How does a binder grip a surface that mixes greasy methionines with charged side chains? It has to cover the hydrophobic parts without burying charges that have no partner. That is the problem on this largely helical site of a retrotransposon gag domain-containing protein from Solanum.

Target sequence: MNTNVNSRASRLRDFTRMNPPVFLGSKVGEDPQEFVEEVYKIVDAMGVTSVEKAELAAYQLKGVAQAWYTQWKRNRPVEAGPINWEVFKKAFLDRFFPREKREAKMKEFINP

Starting binder, a nanobody: QVQLVESGGGLVQAGGSLRLSCAASGSISDILVMGWYRQAPGKQRELVATIFPGGSTNYADSVKGRFTISRDNAKNTVYLQMNSLKPEDTAVYYCRHLRAERRRHELYWGQGTQVTVSS

A model of the two together, with the target as the first chain:
């Protein structure tokens, strides 16, 4: 697949046509895990590269989440590799669904 | 419930052609992305071709120029025209749809159709 400017615009258009979820990071009841899972279904079905999957997912971050992503990306070491899906997913979940919250939710499920 | 049924597989000599079809049955919903995947014995399933809602396509490098994906929305069907077949194309071929269902996205797989290319 060609990754030039025209190819990126075409993939972005195809992606947005499929009504991917938006993530704000400040809205009550937002589920970061659900966002990741829904976006992945779409970008995996599109057959794009791991880096392109992350780029498309990042496009759906707005408000607080967008501000976080911009700063996080800027703060990466100069020689850090490209942001692929696994890198994006880990960073996103660490910020919006931290381990302590996941463990607290698991304890609530087991001991309601 | 959506079911996907592939057809058109079979045995063909190297250099030959096959046309696979994948028809949805059971229900109607918004079909977004349609794709073909294949799995050779002992290997992981790999993407072969994808067709998007606007008609643009994407192909694995190994099949570019030989395979063509197309869709007929009226018949709820996706096709894979496979030309210049090679023994390396031998695999079970699977159809997959990504569909919009209310506020969610769902993936559906077909049962698979065997393609065998003999030298």
């Amino acid at each position: 697949m060609n990754t030039n400017v025209n190819s990126r615009a075409s993939r972005l258009r195809d992606f947005t046509r499929m009504n991917p979820p938006v993530f704000l990071g400040s809205k009550v009841g937002e589920d970061p895990q659900e966002f990741v899972e829904e976006v992945y279904k779409i970008v995996d079905a599109m057959g794009v590269t791991s880096v392109e999957k992350a780029e498309l997912a990042a496009y759906q971050l707005k408000g607080v989440a967008q501000a976080w992503y911009t700063q996080w990306k800027r703060n990466r070491p100069v020689e850090a590799g490209p942001i692929n899906w696994e890198v994006f997913k880990k960073a996103f979940l660490d910020r919006f669904f931290p381990r302590e919250k996941r463990e607290a939710k698991m304890k609530e499920f087991i001991n309601p | 419930q959506v079911q996907l049924v592939e057809s058109g597989g079979g045995l063909v000599q190297a250099g030959g052609s096959l046309r696979l079809s994948c028809a949805a049955s059971g229900s109607i919903s918004d079909i977004l992305v349609m794709g073909w995947y294949r799995q050779a014995p002992g290997k992981q399933r790999e993407l072969v071709a994808t067709i998007f809602p606007g008609g643009s396509t994407n192909y694995a490098d190994s099949v570019k120029g030989r395979f063509t994906i197309s869709r007929d929305n009226a018949k709820n069907t996706v096709y894979l025209q496979m030309n210049s077949l090679k023994p390396e194309d031998t695999a079970v071929y699977y159809c997959r749809h990504l569909r919009a269902e209310r506020r969610r996205h769902e993936l559906y797989w077909g049962q698979g159709t065997q393609v065998t290319v003999s030298s």

Numbering runs sequentially along each chain, with no antibody scheme. Every structure here is computed, and every verdict on binding comes from prediction rather than measurement. Each round makes swaps in the binder and compares the result with the best design so far.

Q: Does R96T help, hurt or leave predicted binding unchanged?

A: It hurts badly and is dropped. The binder's CDR3 Arg96 forms a salt bridge with target Asp44 and hydrogen-bonds to its backbone. Short, uncharged threonine makes no lasting contact, and packing on target Lys41 and Ala45 thins too. The arginine probably anchors this region.

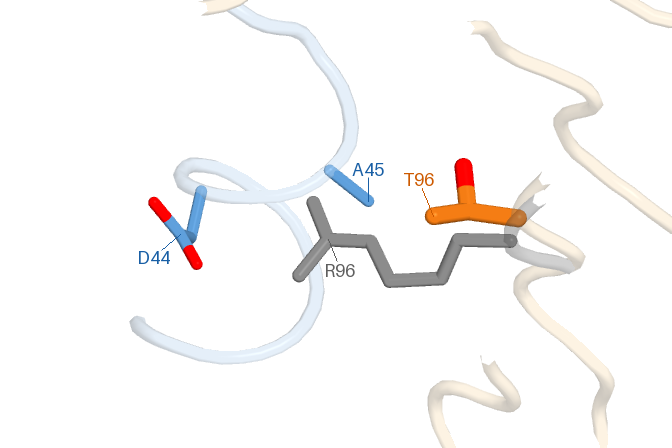
R96T beside target Asp44 and Ala45, with the old side chain gray, the new one orange and target residues blue. Dashes in these pictures mark polar contacts in a single prediction; the description keeps to bonds found in a majority of the models.

Q: Does P53A make the binder stick better in the model?

A: No, predicted binding stays roughly where it was, so proline remains. The binder's Pro53, in CDR2, rests against target Met18. Alanine gives up that contact, which seems dispensable.

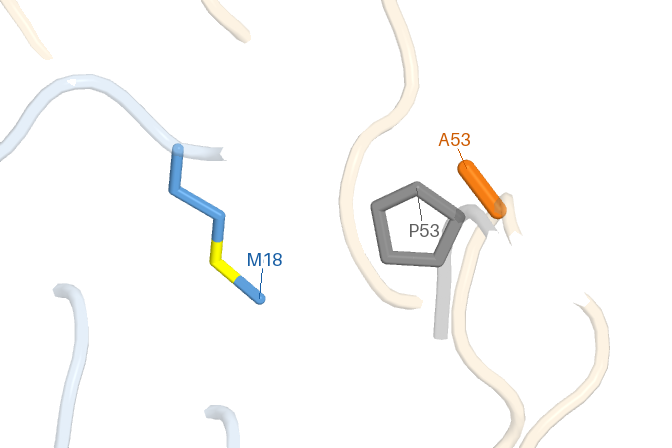
P53A beside target Met18.

Q: How does predicted affinity change with H105W+L107Y?

A: It falls steeply, and both CDR3 swaps are dropped. The binder's His105 hydrogen-bonds to target Glu38 and the Met18 backbone. Tryptophan loses those bonds but packs on Met18 and Ile42, while Tyr107 lies against target Lys41 as leucine does. Binder Leu32, Val33 and Leu47 each lose a contact. Added bulk may shift the binder, though neither swap can be singled out.

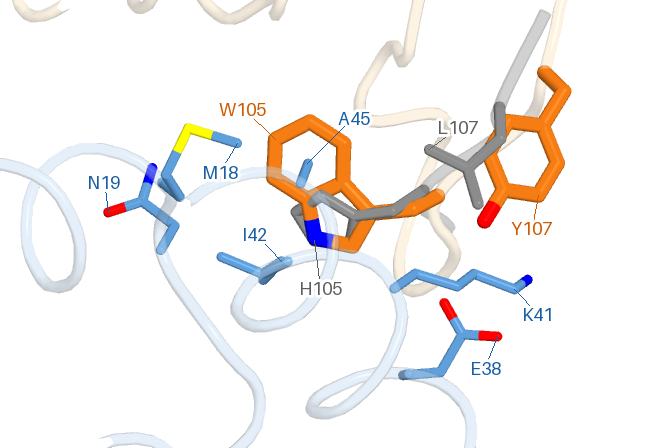
H105W+L107Y with target Met18, Asn19, Glu38, Lys41, Ile42 and Ala45.

Q: Is L32Y positive, negative or null for predicted affinity?

A: Negative, most likely, so leucine stays. In CDR1, tyrosine keeps leucine's packing on target Met18 and adds a hydrogen bond to Asn19. However, binder Arg96 loses its bond to the target's Asp44 backbone, suggesting that the ring disturbs the fit elsewhere.

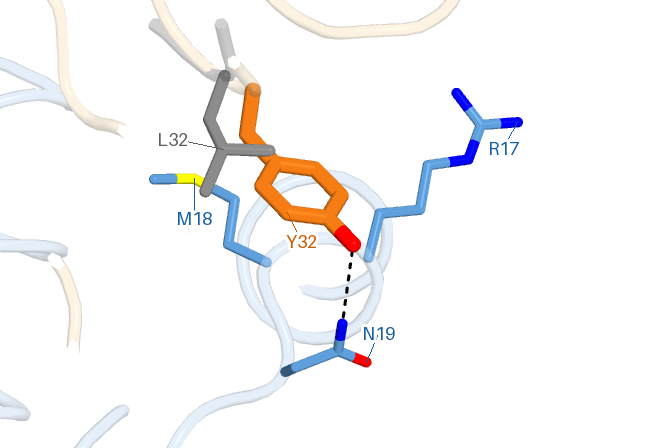
L32Y beside target Arg17, Met18 and Asn19.

Q: Would F52W+R96Y improve on the best design so far?

A: No, it is a large predicted setback and is discarded. Beforehand, the binder's CDR2 Phe52 packs against target Asp14 and Met46, and Arg96 pairs with Asp44. The variant cannot be placed reliably, so its contacts are unknown. Losing arginine's charge is a plausible cause, leaving tryptophan's effect unresolved.

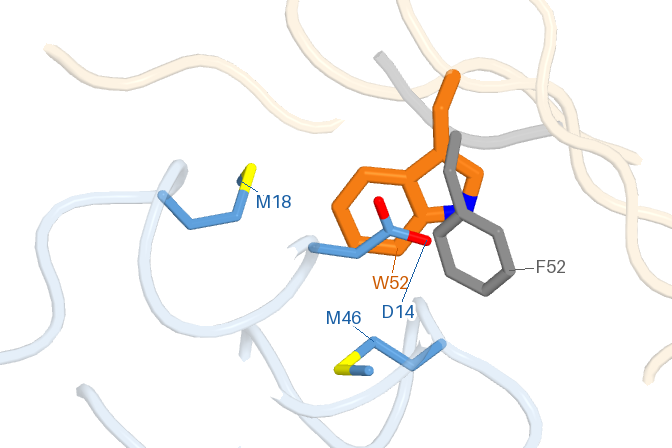
F52W with target Asp14, Met18 and Met46.

Q: Does H105N damage the modelled interface?

A: Yes, binding likely suffers, and histidine stays. Of this binder position's contacts with target Met18, Glu38, Lys41 and Ile42, asparagine retains only the backbone bond to Lys41. A new salt bridge from binder Glu106 to that lysine does not compensate. Asparagine probably fills the space less well than a ring.

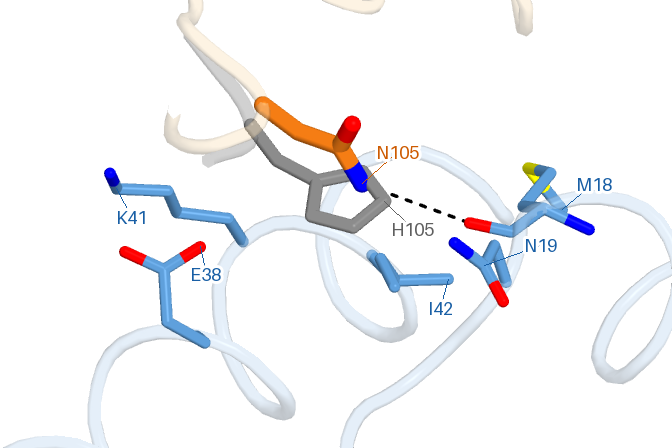
H105N with target Met18, Asn19, Glu38, Lys41 and Ile42.

Q: Does G54L+L98D help, hurt or leave predicted binding unchanged?

A: It hurts severely, and neither swap is kept. The binder's Gly54, in CDR2, only grazes target Arg17, whereas CDR3 Leu98 nestles against Lys41, Ile42 and Ala45. No dependable complex emerges for the variant. Burying aspartate on that greasy patch could be costly, but replacing glycine could also strain CDR2.

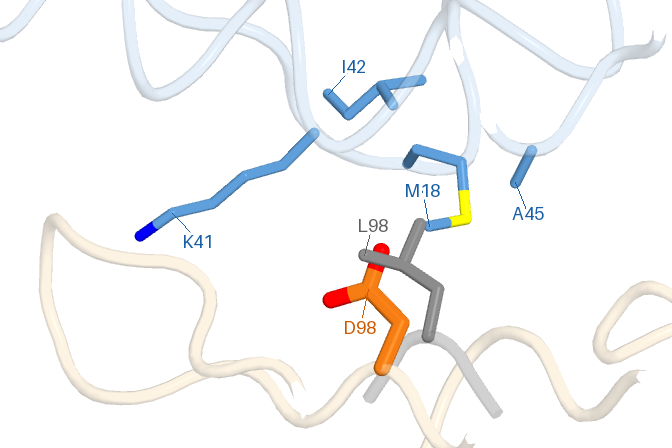
L98D with target Met18, Lys41, Ile42 and Ala45.

Q: Does L32S+R104I make the binder stick better in the model?

A: No, predicted binding worsens, and the pair is dropped. Serine only skims target Met18, which leucine covers. In CDR3, isoleucine forfeits Arg104's salt bridges to target Glu34 and Glu38. Either loss could matter, and new CDR2 contacts do not make up the difference.

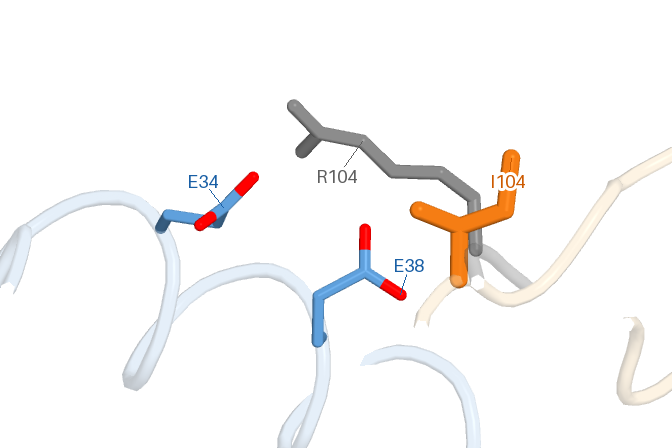
R104I beside target Glu34 and Glu38.

Q: How does predicted affinity change with F52Y?

A: It rises, making this the best design so far. The binder's Tyr52 preserves phenylalanine's packing on target Asp14 and Met46, also reaches Met18, and hydrogen-bonds to the Met46 backbone. The hydroxyl apparently adds a polar attachment without sacrificing the ring's fit.

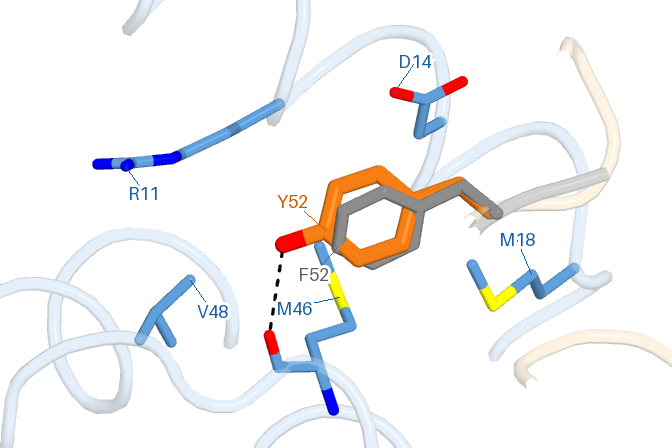
F52Y with target Arg11, Asp14, Met18, Met46 and Val48.

Q: Is A100K+H105F positive, negative or null for predicted affinity?

A: Positive, most likely, and both swaps join F52Y in the best design so far. The binder's Phe105 gives up histidine's side-chain hydrogen bonds, keeps the backbone bonds to target Glu38 and Lys41, and packs on Pro20, Lys41 and Ile42. Lys100, also in CDR3, brushes target Asn19, where alanine has no lasting contact. Better hydrophobic packing is a plausible reason, but the paired swaps leave the credit uncertain.

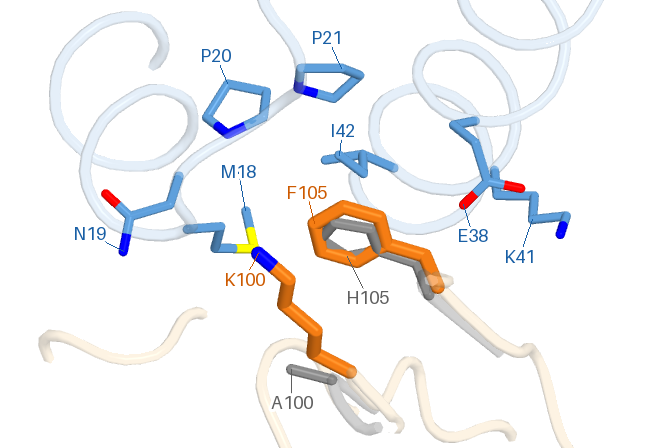
A100K+H105F with target Met18, Asn19, Pro20, Pro21, Glu38, Lys41 and Ile42.

Q: Would F105L improve on the best design so far?

A: No, it is a major predicted setback, so phenylalanine stays. Leucine retains the backbone bonds and the packing on target Lys41 and Ile42, but no longer reaches Pro20. Being hydrophobic seems insufficient here: the space appears to suit a flat ring.

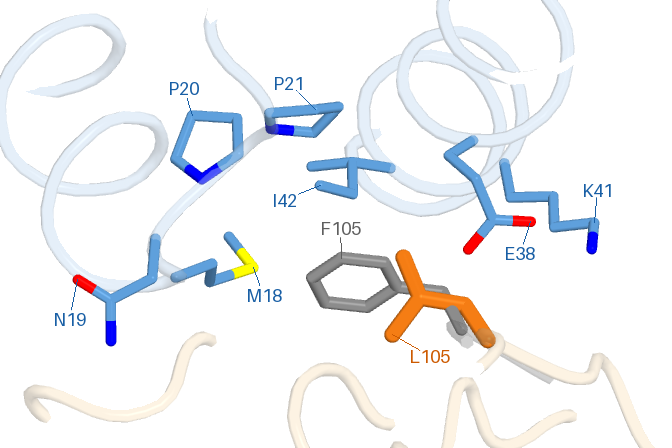
F105L with target Met18, Asn19, Pro20, Pro21, Glu38, Lys41 and Ile42.

Q: Does L32E+R99I damage the modelled interface?

A: No, binding likely holds, but without a gain the pair is set aside. Glutamate packs on target Met18 as leucine does, perhaps through its methylene groups. Binder position 99, in CDR3, makes no lasting contact with either side chain. Binder Lys100 and Phe105 gain contacts with Met18, to no net benefit.

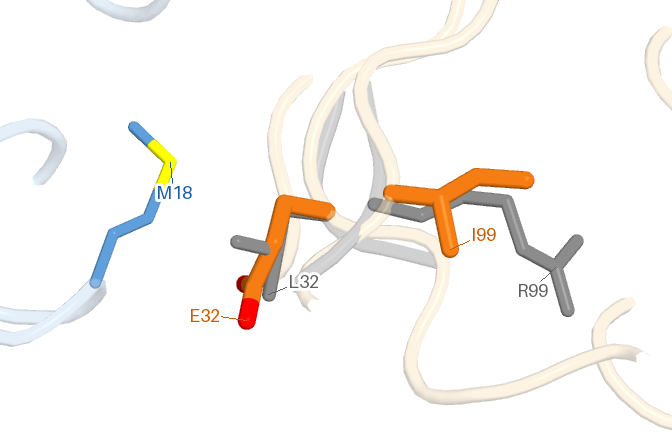
L32E+R99I with target Met18.

Q: Does E101R help, hurt or leave predicted binding unchanged?

A: It is neutral and is not kept. Neither glutamate nor arginine at this CDR3 position engages the target consistently, which may explain why reversing the charge matters so little.

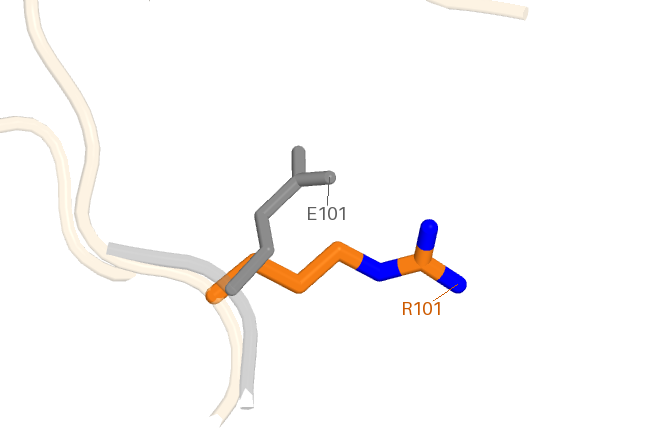
E101R, with no target residue near enough to draw.

Q: Does F105Y make the binder stick better in the model?

A: No, predicted binding stays about level, and phenylalanine remains. Tyrosine loses the packing on target Pro20 but hydrogen-bonds to the backbone of Met18 and Asn19, while keeping the contacts with Glu38, Lys41 and Ile42. The exchange appears to balance, consistent with a preference for a single ring.

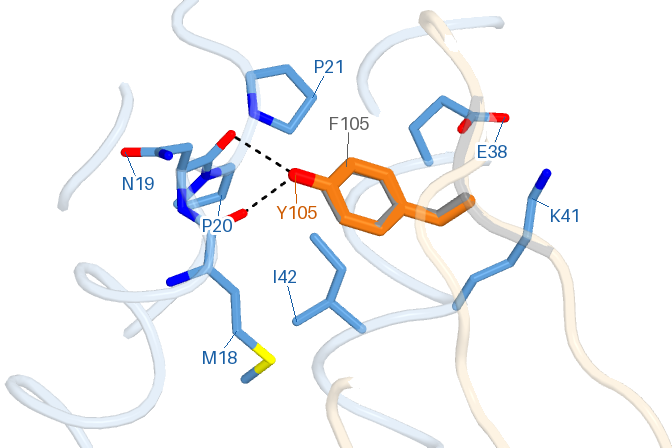
F105Y with target Met18, Asn19, Pro20, Pro21, Glu38, Lys41 and Ile42.

Q: How does predicted affinity change with R102G?

A: It holds steady, and the swap is not adopted. The binder's Arg102, in CDR3, has no persistent target partner, and neither does glycine, so removing the side chain seems to cost little.

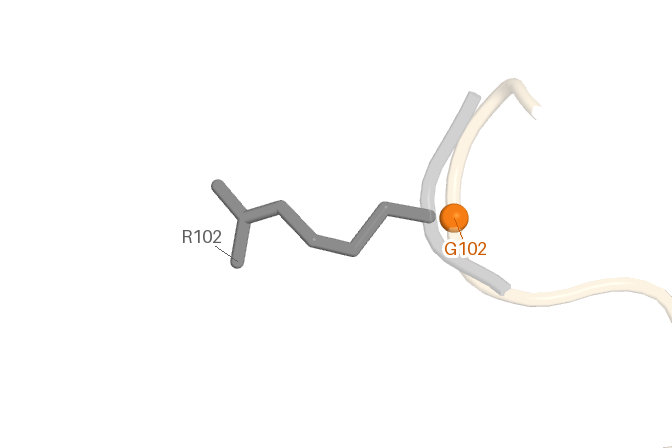
R102G, with no target residue within drawing range.

Q: Is R99I alone positive, negative or null for predicted affinity?

A: Null, most likely, so arginine stays. Neither side chain holds on to the target. This also suggests that L32E is roughly neutral in the earlier pairing.

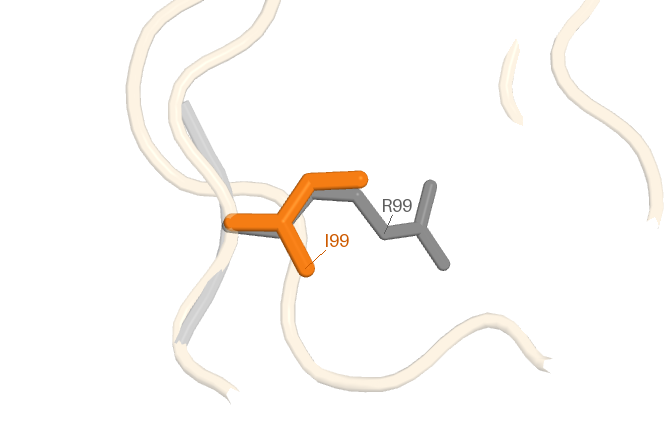
R99I, with no target residue close enough to show.

The best design overall carries F52Y+A100K+H105F. Its interface is modelled with confidence, and its predicted binding is far better than that of the start.

Final sequence: QVQLVESGGGLVQAGGSLRLSCAASGSISDILVMGWYRQAPGKQRELVATIYPGGSTNYADSVKGRFTISRDNAKNTVYLQMNSLKPEDTAVYYCRHLRKERRRFELYWGQGTQVTVSS

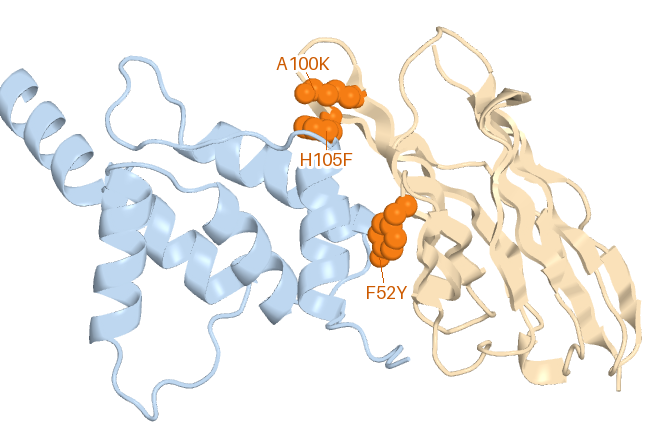
The final complex, with the target pale blue, the binder pale orange and side chains that differ from the start as orange spheres.

The predictions favor a binder that covers the target's hydrophobic patches and pairs with its acidic residues. At binder position 52, they prefer tyrosine, which packs on target Asp14 and Met46 and bonds to the Met46 backbone. At 105, they favor a single aromatic ring, phenylalanine or tyrosine, against target Lys41 and Ile42. At 96, they want arginine facing target Asp44. Binder Leu98 on the greasy patch and Arg104 between target Glu34 and Glu38 also look worth preserving, though the evidence comes only from paired swaps.

The swaps to avoid, by these predictions, are those that remove the Arg96 salt bridge, put leucine or asparagine at 105, or place tyrosine at 32. The changes tried at binder positions 53, 99, 101 and 102 are tolerated but bring no predicted gain.